The target is the pyridoxamine 5'-phosphate oxidase N-terminal domain-containing protein from the Terrabacteria group.

Target sequence: MPKLAGDVKETFSKTAIYAVATASKDGVPNVVPIHFVKIYDESNDIILLVDNFMNKTLKNLEDNSRIAISVWDLDKKLAFQIKGEATIVKSGKPFDDASDWVKKTMPDLKPKSAILLKVTNVYNCQPGPDLGKEL

Starting minibinder sequence: NAKEEKEARQILAILRGNDEFQGYLRELSKKELRKLAVAFYEVANPETFNPKVERKLRRKLKKMNAAQLRDAVAENYAFLIVADAEARRQ

All structures and binding effects here are model predictions, and experiments might show something different.

## Mutant 1: N18Y/A85L

N18Y/A85L ranks lower than the starting design, which remains the baseline. In a binder loop, Asn18 hydrogen-bonds to the backbone of target Pro33. Tyrosine gives up that bond and lies against target Val32 and Pro33, while nearby binder Glu20 loses its hydrogen bond to target Asn30. On helix 5, Leu85 touches target Ala16 just as alanine does. The ring may crowd the loop, although either mutation could be responsible.

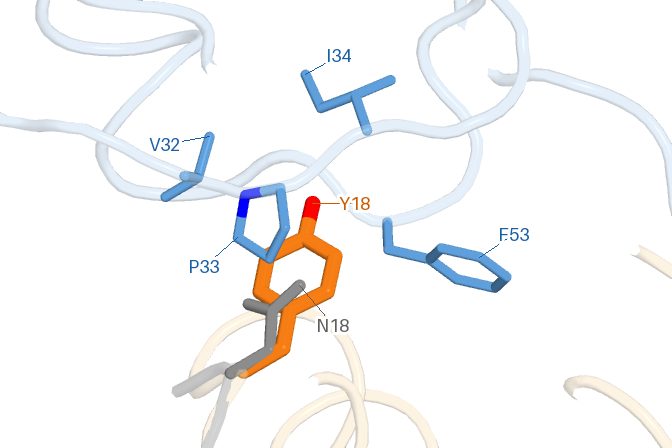
N18Y, with the old side chain in gray, the new one in orange, and target Val32, Pro33, Ile34 and Phe53 in blue. Throughout, dashed lines are the polar contacts of just the one model drawn; the text follows the consensus of the predictions, so the two can differ.

## Mutant 2: E7L/N18K

E7L/N18K ranks far lower than the baseline. Glu7 on binder helix 1 only grazes target Ala16, and leucine finds no lasting partner. Lys18 keeps the backbone bond to target Pro33, but binder Asp19 loses its salt bridge to target Lys56, and binder Glu20 its bond to target Asn30. A long, positive side chain at 18 may disturb these acidic neighbors.

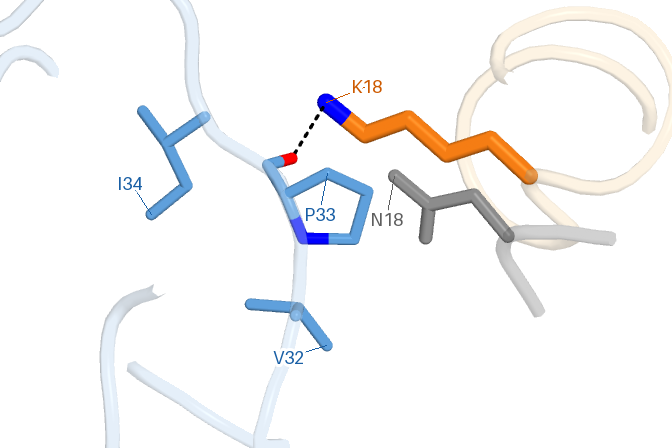
N18K beside target Val32, Pro33 and Ile34.

## Mutant 3: A39S/A87K

With A39S/A87K the design ranks higher, and both mutations enter the baseline. Ala39 on binder helix 3 hardly reaches target Asp108, whereas serine rests against it and forms a hydrogen bond. A small hydroxyl is a natural partner for a carboxylate. Position 87 has no persistent contact before or after, so serine is the likelier contributor, though it is not tested alone.

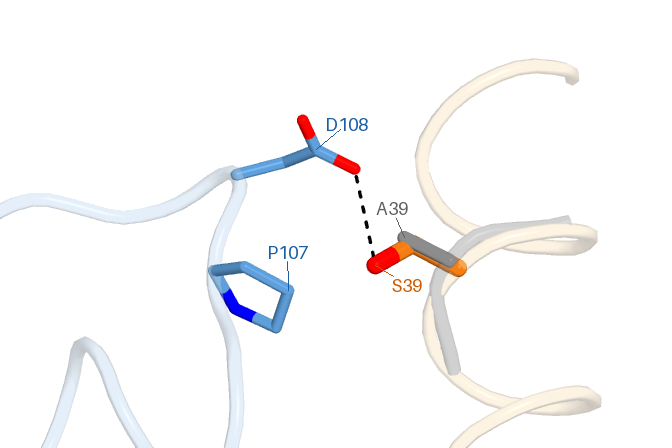
A39S near target Pro107 and Asp108.

## Mutant 4: F40H/V43S

The helix 3 pair F40H/V43S ranks lower. Binder Phe40 spans target Met106 and Leu109, but histidine retains only Met106. Position 43 shifts from target Thr105 to Pro107, and binder Lys35 loses its salt bridge to target Asp108. Both mutations make a largely nonpolar face more polar, which probably suits this stretch of the target poorly.

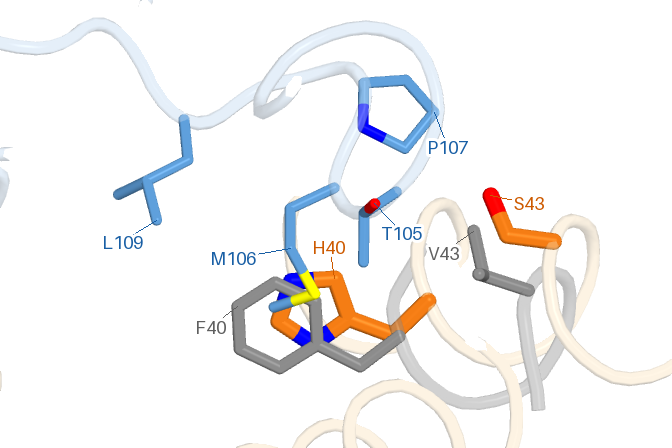
F40H/V43S with target Thr105, Met106, Pro107 and Leu109.

## Mutant 5: N18A

N18A ranks higher and is carried forward. Alanine stays against target Pro33 but gives up asparagine's hydrogen bond to its backbone, and binder Tyr77 loses contact with target Phe36. These losses do not explain the improvement. A small side chain may simply fit the loop more easily, and the hydrogen bond appears dispensable.

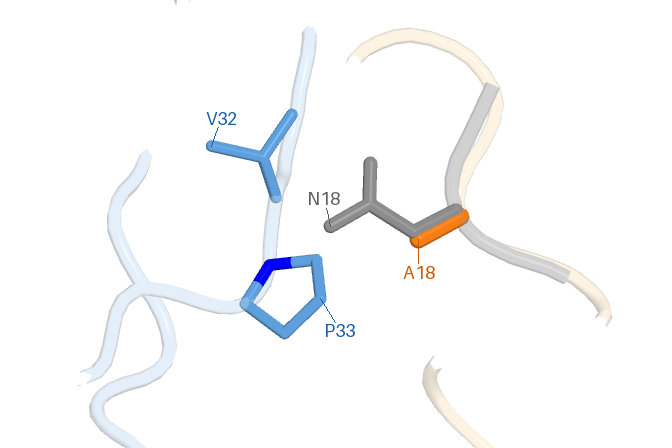
N18A next to target Val32 and Pro33.

## Mutant 6: I14V/L36V

Shortening two side chains with I14V/L36V gives a mutant that ranks lower. On binder helix 1, Val14 still meets target Pro33. On helix 3, Leu36 reaches target Asp108 and Leu109, while valine holds neither. Lost reach at 36 is a plausible cause, though binder Glu20 also rearranges and the mutations are not separated.

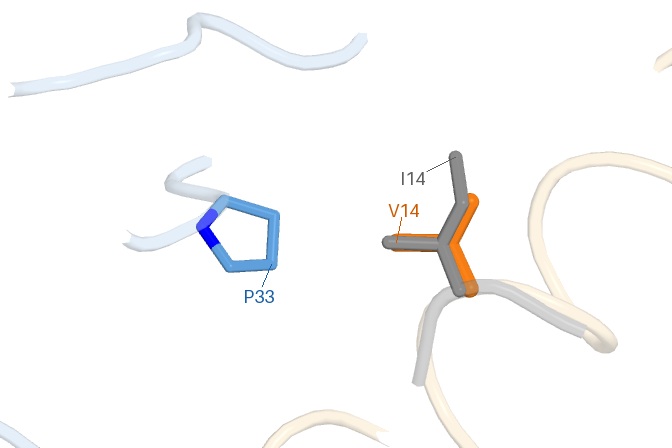
I14V beside target Pro33.

## Mutant 7: Y77F/A85L

Y77F/A85L, both on helix 5, ranks far lower. Phe77 keeps tyrosine's contacts with target Phe53 and Met106 and adds Phe36. Leu85 stays on target Ala16, but binder Ile81 loses its contact there. The contacts do not readily explain so large a drop. Since A85L also appears in mutant 1, crowding near Ala16 is one possibility.

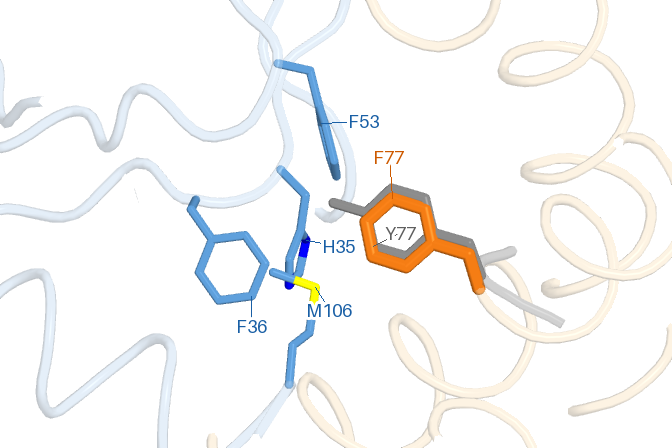
Y77F among target His35, Phe36, Phe53 and Met106.

## Mutant 8: S39K/R88Y

Against the baseline, S39K/R88Y ranks lower. Lys39 touches target Asp108 without serine's hydrogen bond, and binder Lys35 loses its salt bridge to that aspartate. On helix 5, Tyr88 trades arginine's bond to the backbone of target Val37 for one to target Trp101. Whichever change matters more, placing a positive charge beside an acid does not guarantee a new salt bridge.

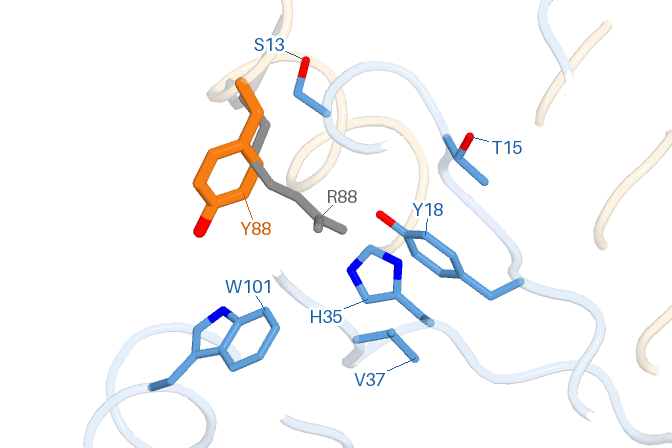
R88Y with nearby target residues, including His35, Val37 and Trp101.

## Mutant 9: R88A/R89W

R88A/R89W also ranks lower. At the end of helix 5, Ala88 cannot replace arginine's bond to the backbone of target Val37. Trp89 remains against target Lys14, but the hydrogen bond moves from the backbone of Lys14 to that of Ser13. Long, flexible donors may suit these backbone groups better.

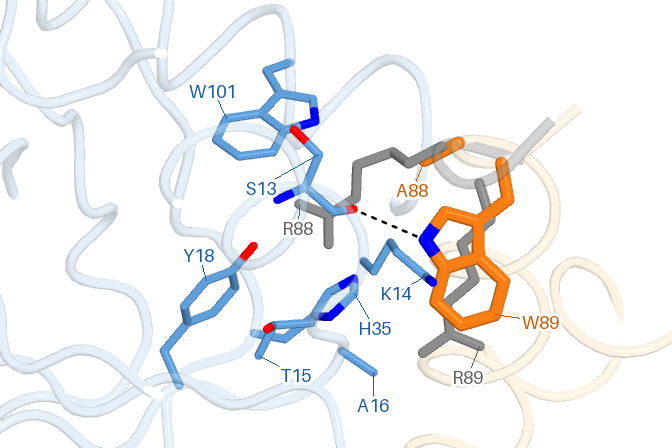
R88A/R89W near target Ser13, Lys14, Thr15, His35 and Trp101.

## Mutant 10: F40Y

The single mutation F40Y ranks lower. Tyrosine keeps phenylalanine's contact with target Met106 but loses Leu109, as histidine does in mutant 4, and the contacts of binder Glu20 shift too. The only chemical difference is a hydroxyl, which suggests that this nonpolar patch accommodates a polar group poorly.

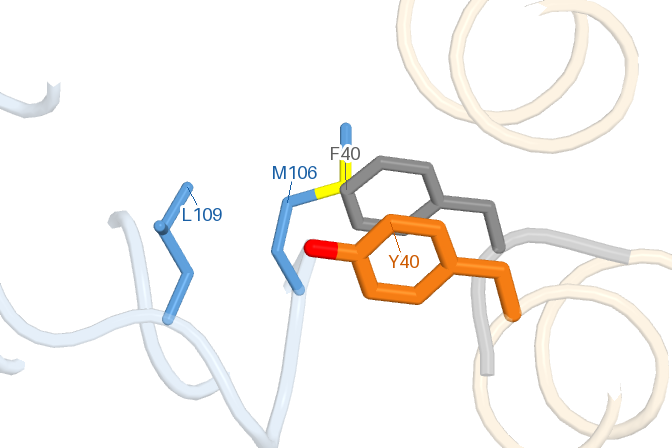
F40Y beside target Met106 and Leu109.

## Mutant 11: E20I/Y24F

Changing helix 2 with E20I/Y24F makes the design rank far lower. Binder Glu20 hydrogen-bonds to target Asn30 and Thr57 and to the backbone of Asn55 and Thr57. Isoleucine makes none of these bonds and merely touches target Val32 and Met54. Phe24 keeps target Phe53 but loses Leu109. Removal of the glutamate's polar network is probably the larger cost.

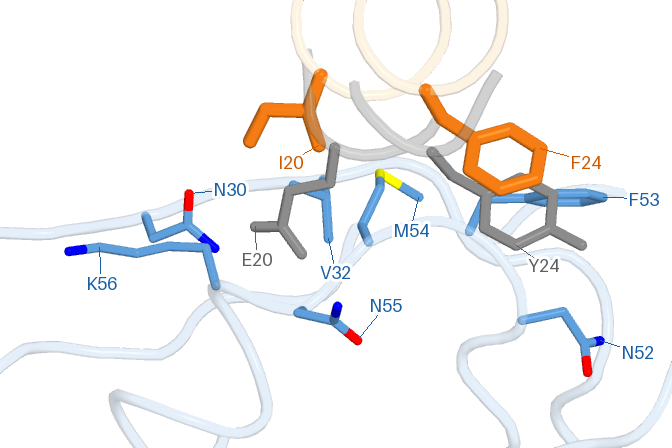
E20I/Y24F with target Asn30, Val32 and the stretch from Asn52 to Lys56.

## Mutant 12: A67E

A67E ranks about level with the baseline and is not kept. Neither alanine nor glutamate at this helix 5 position engages the target, which may be why the added charge matters little.

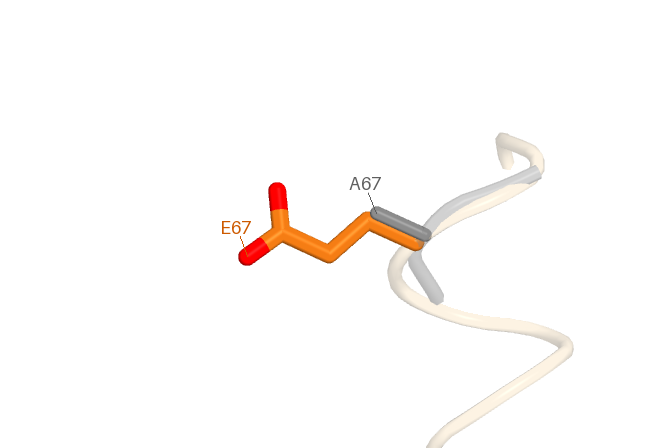
A67E, with no target residue close enough to be drawn.

## Mutant 13: E20W

On its own, E20W ranks far lower. Tryptophan lies against target Val32, Pro33 and Phe53, but glutamate's hydrogen bonds to target Asn30, Asn55 and Thr57 disappear. Binder Ala18 also parts from Pro33. Together with mutant 11, this suggests that nonpolar contact cannot stand in for a carboxylate that accepts hydrogen bonds from several directions.

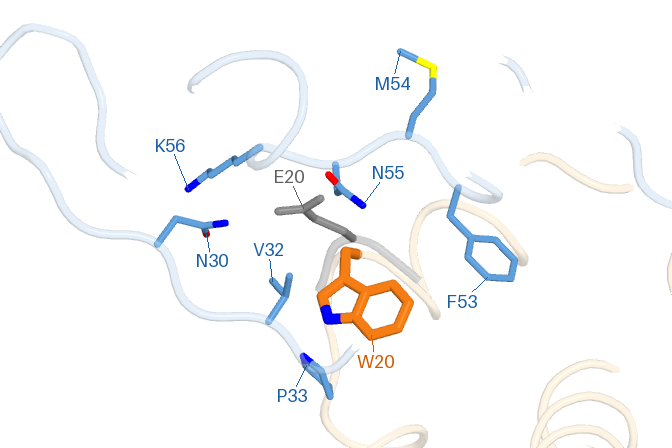
E20W among target Asn30, Val32, Pro33, Phe53 and Asn55.

## Mutant 14: Y77M

Y77M leaves the ranking essentially unchanged, so the baseline keeps tyrosine. Methionine reaches the same target residues, Phe53 and Met106, implying that neither ring nor hydroxyl is essential at 77. Binder Glu20 loses its bond to target Asn30 here too, so that loss alone is a weak explanation for the drops in other mutants.

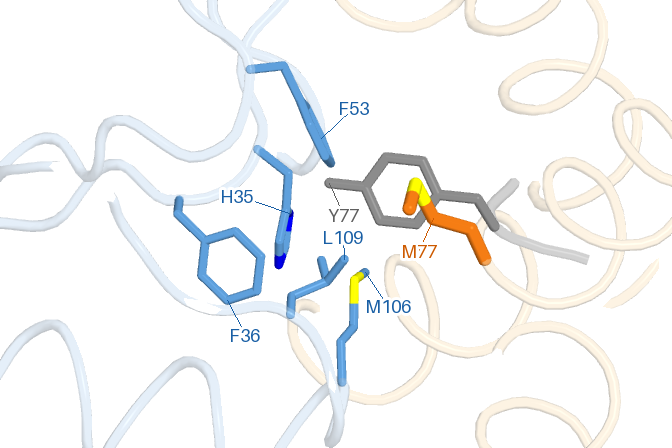
Y77M with target His35, Phe36, Phe53, Met106 and Leu109.

## Mutant 15: Y24T/I81Q

The pair Y24T/I81Q ranks far lower. Binder Tyr24 covers target Phe53 and Leu109, whereas threonine keeps only Phe53, adding a bond to its backbone. On helix 5, Ile81 meets target Ala16, Ile17 and His35, while glutamine retains only His35. Both mutations give up hydrophobic contact, and the new hydrogen bond apparently does not compensate.

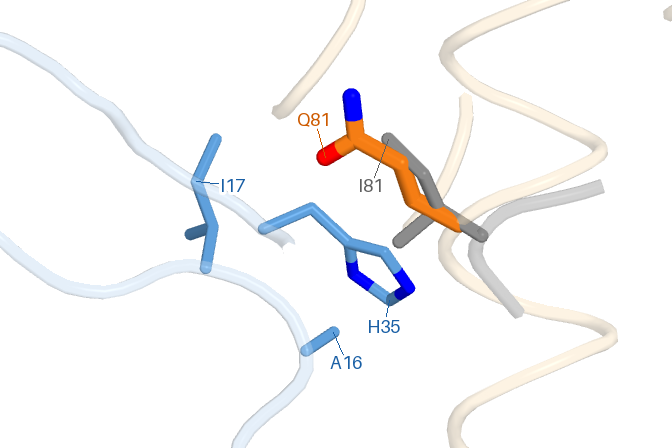
I81Q near target Ala16, Ile17 and His35.

## Mutant 16: F40L

F40L ranks lower than the baseline. Leucine touches target Met106 but misses Leu109, so being hydrophobic seems insufficient. Histidine, tyrosine and leucine at binder position 40 all lose the same contact, suggesting that phenylalanine's shape and nonpolar character together let it span the patch.

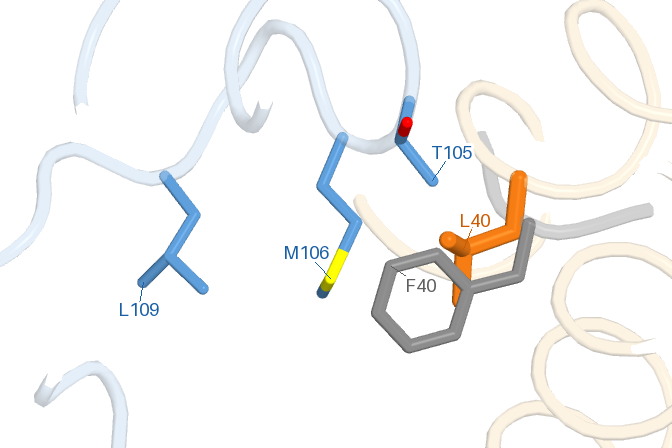
F40L beside target Thr105, Met106 and Leu109.

## Mutant 17: L80F

L80F ranks higher and becomes the baseline. Leu80 on binder helix 5 lies against target Thr105 and Met106, and phenylalanine keeps both while extending to target Phe36. Binder Val43 moves from Thr105 to Met106, and binder Leu36 loses target Leu109. The larger ring probably fills space beside Phe36 that leucine leaves open.

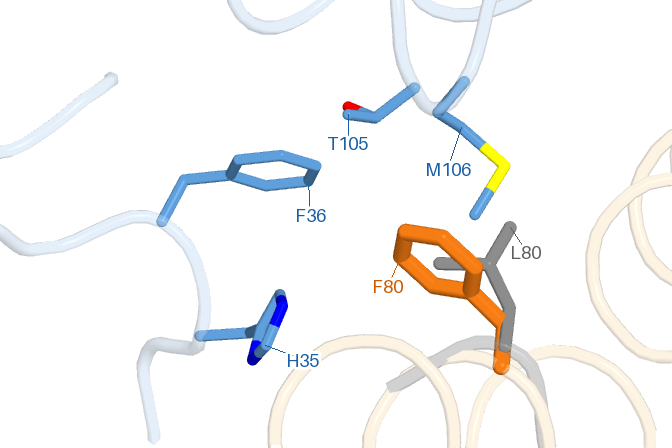
L80F among target His35, Phe36, Thr105 and Met106.

## Mutant 18: S39M

With S39M the design ranks lower. Methionine spreads along target Met106, Pro107 and Asp108 but lacks serine's hydrogen bond to Asp108. Its binder neighbors Leu36, Phe40 and Val43 lose contacts as well. As with lysine in mutant 8, a long side chain seems to sacrifice a well-placed hydroxyl and unsettle helix 3.

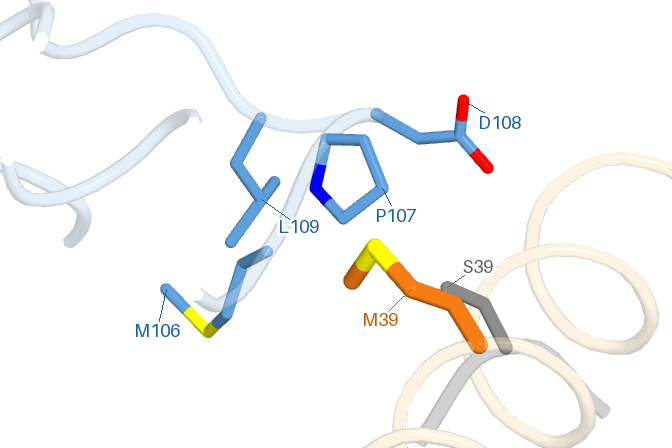
S39M along target Met106, Pro107, Asp108 and Leu109.

## Mutant 19: E7I/A18V

E7I/A18V ranks lower. Binder Ile7 loses glutamate's faint contact with target Ala16, while Val18 keeps target Pro33 and adds Val32. Contacts are mostly gained, so they do not explain the drop. The result fits a preference for a small residue at 18, although every larger replacement there comes with a second mutation.

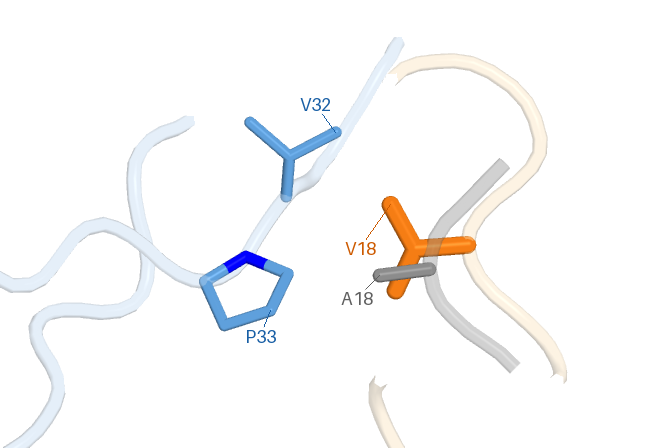
A18V next to target Val32 and Pro33.

## The final design

The best design is mutant 17, which carries N18A/A39S/L80F/A87K. It ranks far higher than the starting design, and its interface is predicted with confidence.

Final sequence: NAKEEKEARQILAILRGADEFQGYLRELSKKELRKLAVSFYEVANPETFNPKVERKLRRKLKKMNAAQLRDAVAENYAFFIVADAEKRRQ

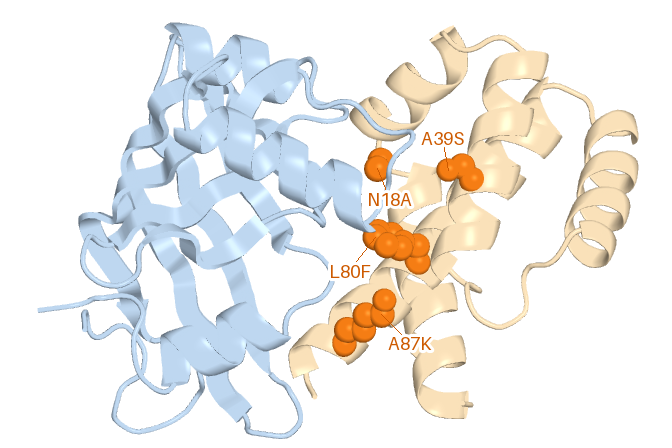
The final complex, with the target in pale blue, the binder in pale orange, and the side chains that differ from the start as orange spheres.

## What the target asks of a binder

The predictions favor a few well-placed polar groups around a closely fitted hydrophobic surface. The clearest polar anchor is binder Glu20, whose carboxylate bonds to target Asn30, Asn55 and Thr57. At target Asp108, the favored partners are a small hydroxyl at binder position 39 and a salt bridge from Lys35. On helix 5, Asp84 bonds to target His35, though it is never varied, and the arginines at 88 and 89 fare better than the replacements tried.

For the hydrophobic surface, the predictions favor phenylalanine at binder position 40, across target Met106 and Leu109, and at 80, where it reaches target Phe36. Binder position 77 accepts tyrosine or methionine against target Phe53 and Met106. Binder Tyr24, Leu36 and Ile81 appear worth keeping, although the evidence comes from paired mutations. Alanine is preferred at 18, beside target Pro33, and is the safer choice at 85, beside target Ala16.

The changes to avoid are hydrophobic replacements for Glu20, long side chains at 39, smaller or more polar residues at 40, and probably added bulk at 18 or 85. Touching more target residues does not by itself improve predicted binding. Extra size appears to help where it reaches a new nonpolar partner while keeping the position's existing interactions, as at 80.